The target is a UPF0033 domain-containing protein from a Poribacteria bacterium, or possibly one domain of it.

Target sequence: MSDDAQDGPTTVIDARGLQCPMPLVRASQAAKELSEGEWLKVLATDRGSVPDFRAWIDGRAEYELLSQDEETGDDGRTVYIHHVKRV

The binder is a nanobody, numbered sequentially rather than by an antibody scheme, and it starts as: QVQLVESGGGLVQAGGSLRLSCAASGFTGSILVMGWYRQAPGKEREFVAAINLGTGRTYYADSVKGRFTISRDNAKNTVYLQMNSLKPEDTAVYYCAVFAPAEPGSANFDLYWGQGTQVTVSS

Predicted starting complex, target first:
């Protein structure tokens, strides 16, 4: 049943308010539990997380950075959203 | 085998300066982030400053911006924290932190901590 669902993330990591490197630490810990084809969604408010996630994933064949998006949160802060897939 | 060697802590009067250093050795993969956290008695460990060694970007807690500067030695895995205009509220144990892969080429990274160095700022 759940194995046929490919649409949502396997897990969502809320790293808003955390500073470097904690969004990466939380994401890396969660990524260890992903099976092939699964992916995670990471929320951050540190704009430095954008290049941090690229540097983390760059050259790593095990994972793919699917997208990095930006949204405005309810408090007016930008929320950076990182989607990382186990391949 | 991995080692984080912190130095530069001590006692200083308010308004003074200290420079912390952290030398990392024994890591088999490329270190991605080095930084500093601090913990005052009865409080949670809090972020101070970090540098991403892959991008060169630096990050600071709001409470230390303009007073502290993180830098690195390009020839080795060593980072420094220059702490100026110190205040009694900066008193804490300062921990070096390293975010690095567990194995060469792996995206599975861990956070490594030093043993800490005491910084005490007196009035």
């Amino acid at each position: 049943m759940s194995d046929d669902a490919q649409d949502g993330p396997t897990t969502v990591i809320d790293a808003r308010g955390l500073q470097c490197p904690m969004p990466l630490v939380r994401a890396s810990q969660a990524a260890k539990e992903l099976s092939e084809g699964e992916w995670l969604k990471v929320l951050a408010t540190d704009r430095g997380s954008v290049p941090d996630f690229r540097a983390w994933i760059d050259g790593r064949a095990e994972y793919e950075l699917l997208s990095q998006d930006e949204e405005t949160g309810d408090d007016g802060r930008t929320v950076y959203i990182h989607h990382v897939k186990r391949v | 085998q991995v080692q984080l060697v912190e130095s530069g802590g001590g006692l200083v009067q308010a308004g003074g300066s200290l420079r912390l250093s952290c030398a990392a050795s024994g890591f088999t993969g490329s270190i991605l982030v080095m930084g500093w956290y601090r913990q005052a008695p009865g409080k949670e460990r809090e972020f101070v400053a970090a540098i991403n060694l892959g991008t060169g970007r630096t990050y600071y807690a709001d409470s230390v911006k303009g007073r502290f500067t993180i830098s690195r030695d390009n020839a080795k895995n060593t980072v420094y924290l220059q702490m100026n205009s110190l205040k009694p509220e900066d008193t804490a144990v300062y921990y070096c932190a390293v975010f690095a892969p567990a194995e060469p080429g792996s995206a599975n990274f861990d956070l490594y901590w030093g043993q800490g160095t005491q910084v005490t700022v007196s009035s």

The site comprises the target's Q19–P21 loop, helical residues from M22 to K32 and from G48 to W56, and a patch around R60 and Y63. All structures and binding effects described here are computed, not measured in a laboratory.

## Trial 1

Where does G54D/G105N/F109R/D110E stand against the starting design? Binder G54 has no steady contact, and G105 grazes target R60. F109 rests against target W56 and R60, its backbone hydrogen-bonding to S28, while D110 forms a salt bridge with K32.

It comes out ahead in predicted binding, and all four mutations are kept. E110 retains the salt bridge and both touches and hydrogen-bonds to target S28, plausibly through its longer reach. D54 brushes target A55, while N105 and R109 have no steady partners.

Elsewhere, binder P101 now meets target W56, and the backbones of P101 and S106 hydrogen-bond to target R60 and K32, respectively. Binder Y37 leaves target M22, and A107 leaves R60 and Y63. The CDR3 loop seems to resettle, so no single mutation earns the credit.

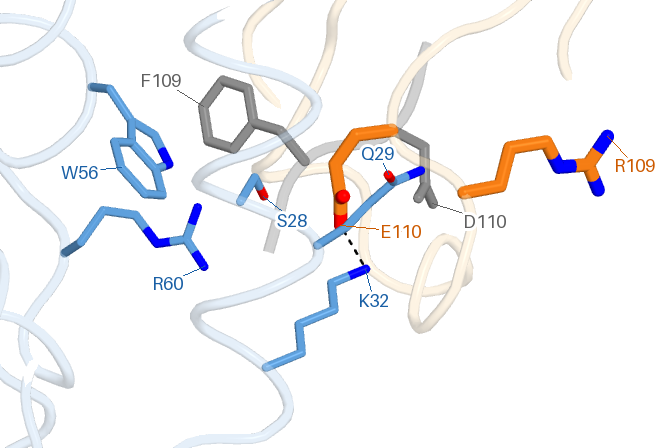
D110E and F109R near target S28, K32, W56 and R60, with old side chains gray, new ones orange and target residues blue. Throughout, dashed lines are the polar contacts of just the one model drawn; some don't hold up in repeat predictions, and the text doesn't count them.

## Trial 2

Should we worry that V33A/A50G/D54E/N108S might wreck binding? Binder V33 lies against target C20 and P21, and A50 against C20. D54 only brushes A55, and N108 has no steady contact.

Yes, binding is predicted to worsen greatly, and the variant is dropped. No reliable pose emerges. Trimming V33 and A50 may remove close nonpolar packing around the target loop.

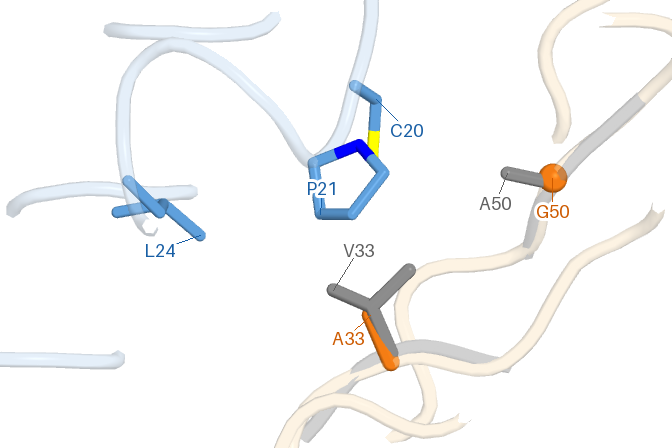
V33A and A50G, overlaid on the earlier pose, beside target C20, P21 and L24.

## Trial 3

Is binding preserved with T55I/E103D? Binder T55, in CDR2, just reaches target P51, while E103, in CDR3, has no steady partner.

Predicted binding is preserved and improved, making this the best design so far. I55 settles against P51, whose nonpolar ring probably suits isoleucine better than threonine. D103 lies near target E62, a like-charge pairing that does not explain the gain. Binder P101 and P104 gain packing against target R60 and E62, respectively, and Y37 trades contact with P21 for a hydrogen bond to the Q19 backbone.

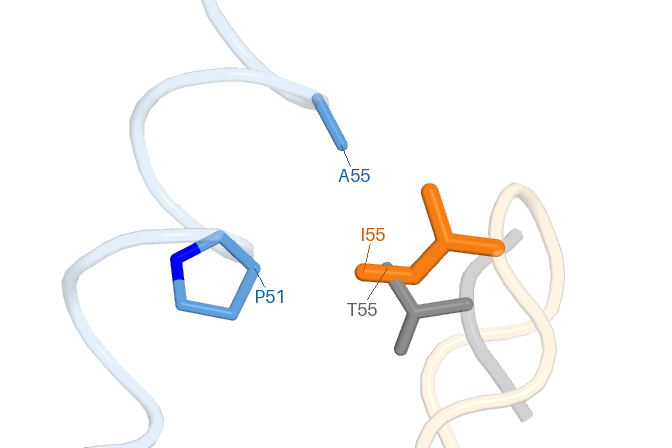
T55I beside target P51 and A55.

## Trial 4

How does L53A/R109Y compare with the best design so far? Neither binder L53, in CDR2, nor R109, in CDR3, touches the target steadily.

It falls far behind in the prediction, lacks a dependable pose and is discarded. Target contacts do not explain this, though either residue might support the binder's own loop shape.

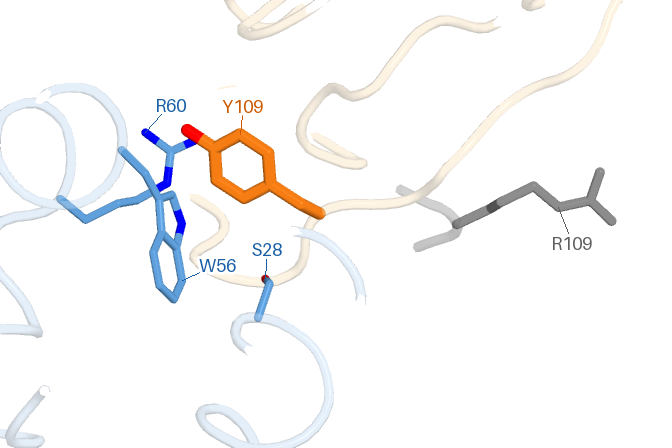
R109Y, overlaid on the earlier pose, with target S28, W56 and R60.

## Trial 5

Is Y59N/P101Y/L111V cause for concern? Binder Y59 lies against target C20 and G48 and hydrogen-bonds to D52 and the G48 backbone. P101 contacts target W56 and R60, and L111 covers M22 and V25.

Yes, predicted binding is much worse, and the mutations are left behind. The variant cannot be placed reliably. Asparagine probably cannot match tyrosine's combined reach and packing, though losing the rigid proline or shortening L111 could matter too.

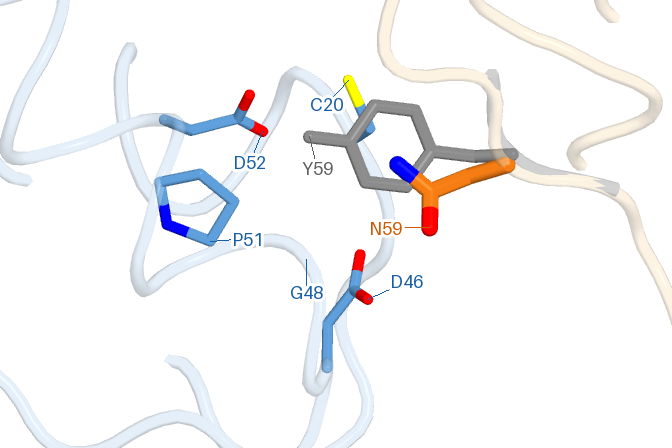
Y59N, overlaid on the earlier pose, near target C20, G48 and D52.

## Trial 6

Does binding hold up with L32M/R57H/P104V? Binder L32, in CDR1, touches target W56. R57 rests on target P51 near the similarly charged R47, and P104 meets E62, Y63 and R86.

It is predicted to improve, and all three mutations carry forward. M32 reaches target L24 and A55 as well as W56, and H57 keeps P51 without the like-charge pairing. V104 retains E62 and Y63. Flexible methionine's wider packing and reduced repulsion may outweigh the hydrogen bonds lost from binder Y59 to target G48 and from binder N105 to target R86.

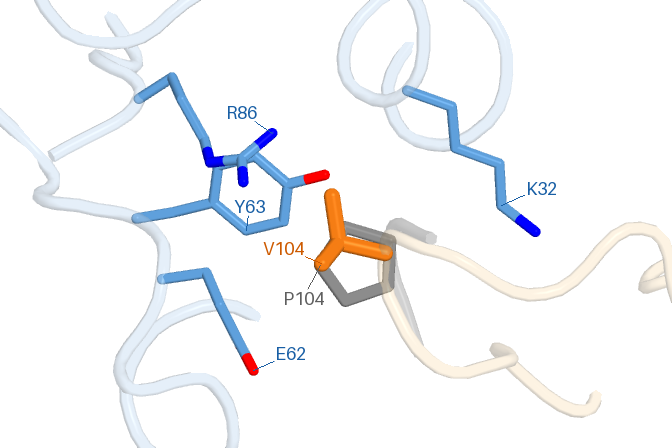
P104V with target K32, E62, Y63 and R86.

## Trial 7

Where does N52G/Y59Q/F99Y stand? Binder N52 and Y59 both hydrogen-bond to target D52, while F99, in CDR3, sits against target P21, L24, V25 and S28.

It is far behind in computed binding and is not kept. No trustworthy pose remains. The mutations may disrupt bonding to D52 while bringing a hydroxyl into a largely nonpolar patch.

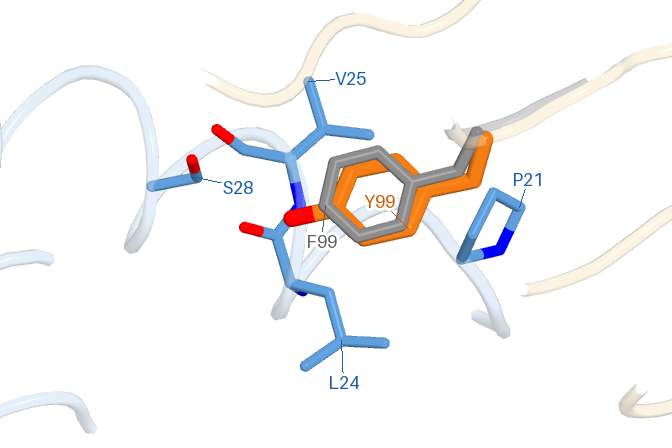
F99Y, overlaid on the earlier pose, against target P21, L24, V25 and S28.

## Trial 8

Might F99V/V104I damage binding? Binder F99 covers the patch around target L24 and V25, and V104 touches E62 and Y63.

Yes, predicted binding drops sharply, with no clear pose, and the pair is rejected. Valine is probably too short to replace the aromatic ring at 99, although V104I may also contribute.

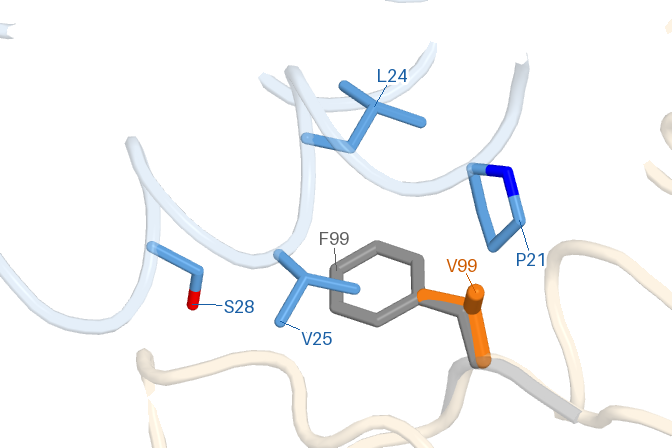
F99V, overlaid on the earlier pose, against target P21, L24, V25 and S28.

## Trial 9

Is binding retained with N52E/S106W/E110D? Binder N52 hydrogen-bonds to target D52, the S106 backbone bonds to K32, and E110 engages S28 and K32.

No, it is predicted to be greatly reduced, and the variant, whose placement is uncertain, is dropped. Glutamate at 52 would face another acid, tryptophan may crowd the target helices, and aspartate at 110 may fall short of S28.

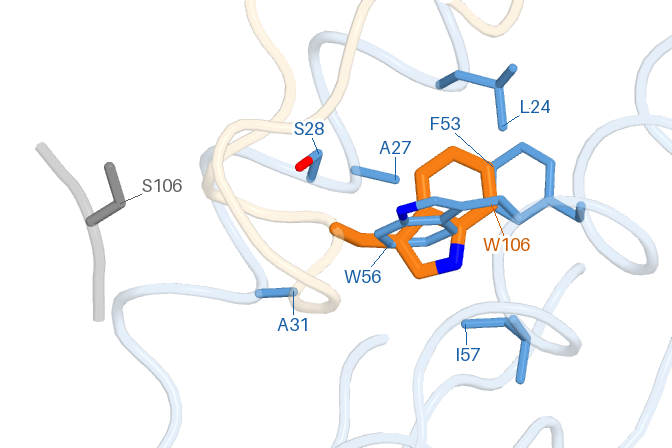
S106W, overlaid on the earlier pose, near target L24, S28, F53 and W56.

## Trial 10

How does F99L/L111P compare with the best design so far? Binder F99 contacts target P21, L24, V25 and S28, and L111 contacts M22 and V25.

It trails far behind in the prediction and is set aside. The pose shifts, with L99 only skimming target M22, V25 and Q29 and P111 making no steady contact. Binder V33 loses target C20 and P21, and M32 loses A55. New contacts from binder A50, D54 and H57 to target P21, R60 and D52, respectively, apparently cannot replace the lost nonpolar packing.

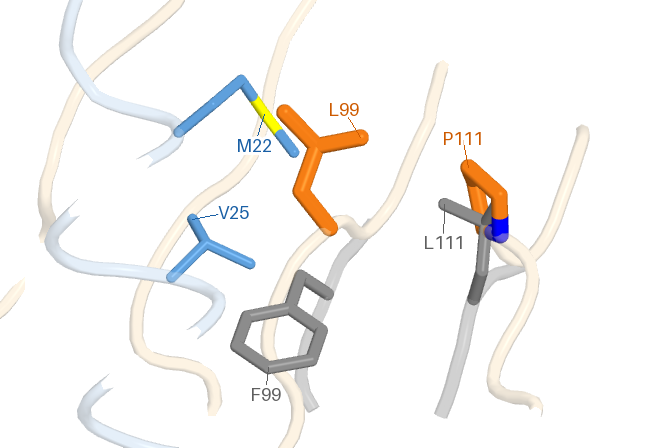
F99L and L111P near target M22 and V25, with the old binder overlaid on the new pose.

## Trial 11

Should A50V/N52Y worry us? In the binder's CDR2, A50 touches target C20 and N52 hydrogen-bonds to target D52.

Yes, modelled binding is far worse, no convincing pose appears, and neither mutation stays. Both side chains grow where space may be limited, and tyrosine may not reproduce asparagine's hydrogen bond.

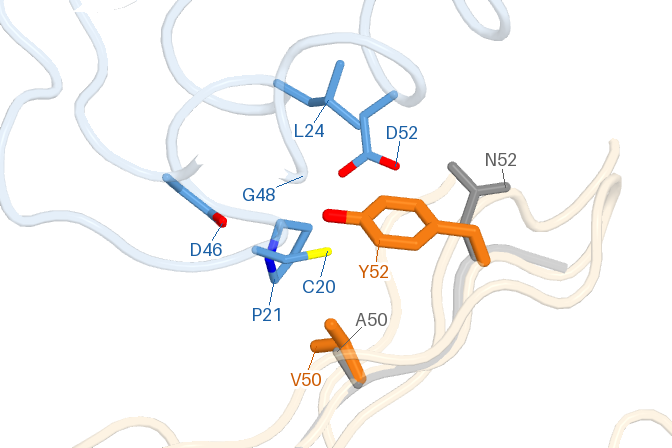
N52Y and A50V, overlaid on the earlier pose, near target C20, P21 and D52.

## Trial 12

Is binding preserved with N52S/I55V/F99L/P101S? Binder N52 bonds to target D52, I55 touches P51, F99 covers the L24 patch, and P101 meets W56 and R60.

No, it is expected to be much weaker, and the variant is discarded without a reliable pose. Every replacement is smaller, which may loosen several parts of the interface at once.

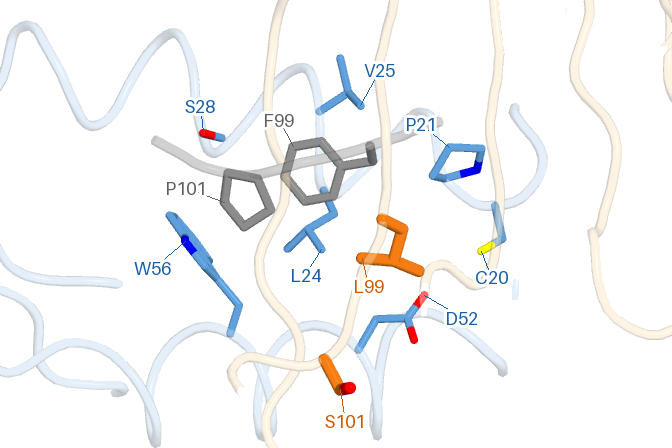
F99L and P101S near target P21, L24, V25, S28 and W56.

## Trial 13

Where does A50M/I55L/D103Y/L111M land? Binder A50 touches target C20, I55 touches P51, D103 grazes K32, and L111 lies on M22 and V25.

It lands far behind in predicted binding, with no settled pose, and is dropped. Methionine may overfill the space beside C20. Together with the glycine and valine variants, this suggests an alanine-sized fit, though no trial isolates position 50.

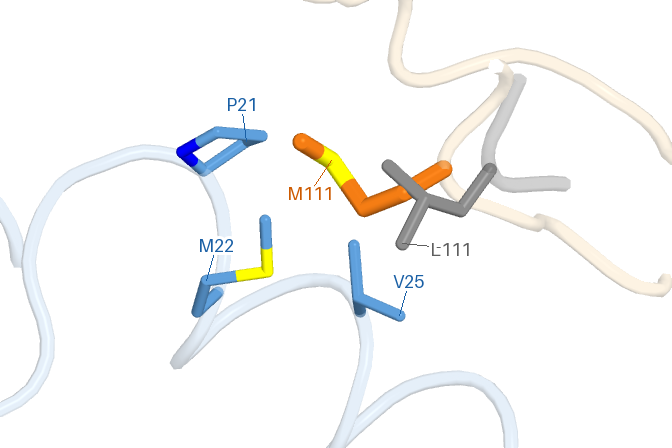
L111M, overlaid on the earlier pose, beside target P21, M22 and V25.

## Trial 14

Could M32T/I55L/P101R/E110G harm binding? Binder M32 contacts target L24, A55 and W56, and I55 contacts P51. P101 meets target W56 and R60, while E110 engages S28 and K32.

Yes, a large loss is predicted, the pose is unresolved, and nothing is kept. Threonine offers less nonpolar surface, arginine may repel target R60, and glycine cannot form the K32 salt bridge.

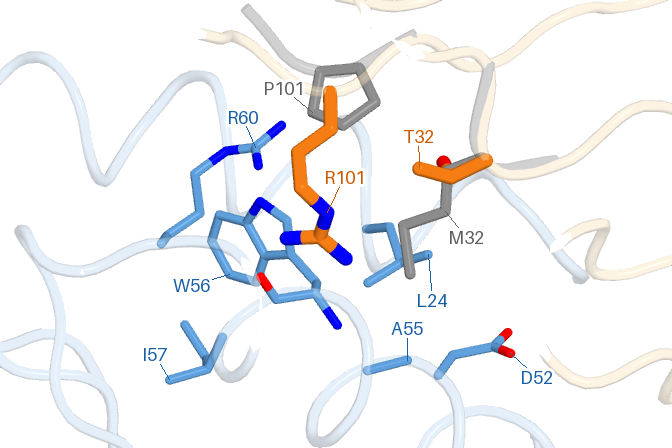
M32T and P101R, overlaid on the earlier pose, near target L24, A55, W56 and R60.

## Trial 15

Does binding hold with M32L/H57R/P101A/A102L? Binder M32 and P101 both touch target W56, P101 also engages R60, H57 rests on P51, and A102 brushes K32 and R60.

No, computed binding falls steeply, and the variant is rejected with no dependable pose. L32 and R57 were compatible with earlier poses, so suspicion falls more on the CDR3 mutations, perhaps the loss of proline's rigidity.

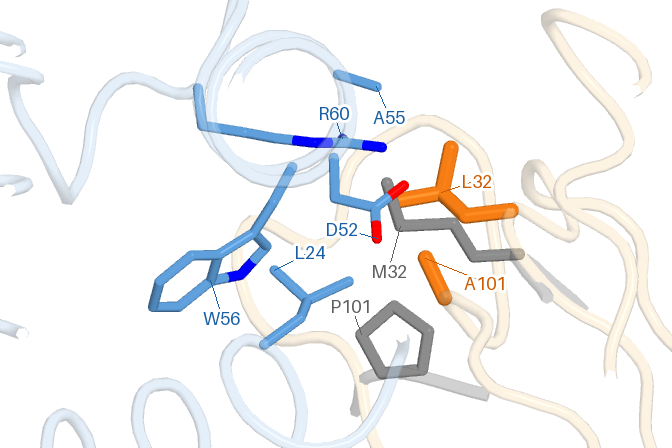
M32L and P101A near target L24, A55, W56 and R60.

## Trial 16

Where does F99Y/D103A/S106D stand? Binder F99 lies against target P21, L24, V25 and S28. D103 grazes target K32, to which the S106 backbone hydrogen-bonds.

It is predicted to be far behind and is not adopted. In a different pose, Y99 touches target M22 and V25, while A103 and D106 have no steady contacts. The added hydroxyl may fit the original patch poorly, though the other mutations could also move the loop.

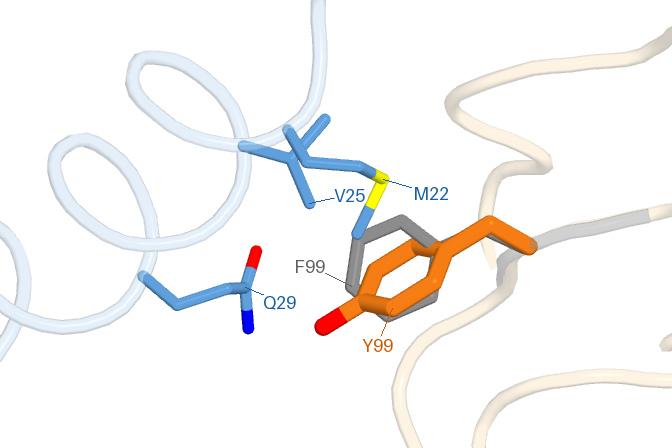
F99Y near target M22, V25 and Q29, with the old binder overlaid on the new pose.

## What the target wants

The best design overall comes from trial 6 and is predicted to bind far better than the start, with moderate confidence in its interface. It carries L32M, G54D, T55I, R57H, E103D, P104V, G105N, F109R and D110E.

Final sequence: QVQLVESGGGLVQAGGSLRLSCAASGFTGSIMVMGWYRQAPGKEREFVAAINLDIGHTYYADSVKGRFTISRDNAKNTVYLQMNSLKPEDTAVYYCAVFAPADVNSANRELYWGQGTQVTVSS

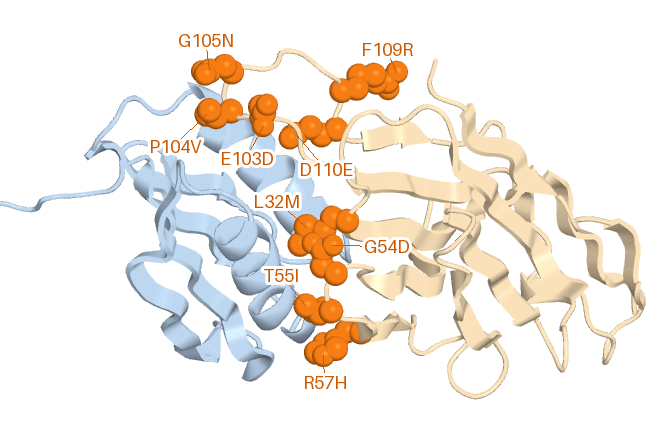
The final complex, with the target pale blue, the binder pale orange and side chains that differ from the start as orange spheres.

The predictions favor a closely fitted nonpolar center. Binder F99 and L111 cover the target surface around V25, flexible M32 and rigid P101 meet W56, and I55 and H57 rest on P51. Compact binder V33 and A50 fit against target C20, while framework aromatics Y37, F47 and W113 engage the Q19–M22 stretch.

Around this center, they favor matched polar partners: binder N52 and Y59 donating hydrogen bonds to target D52, and an acid at 110 long enough to reach both S28 and K32.

Because mutations always come in groups, individual preferences remain inferences. The predictions argue against replacing binder F99, P101 or L111, resizing A50, disturbing the partners of target D52, or assuming that residues without target contacts are free to change.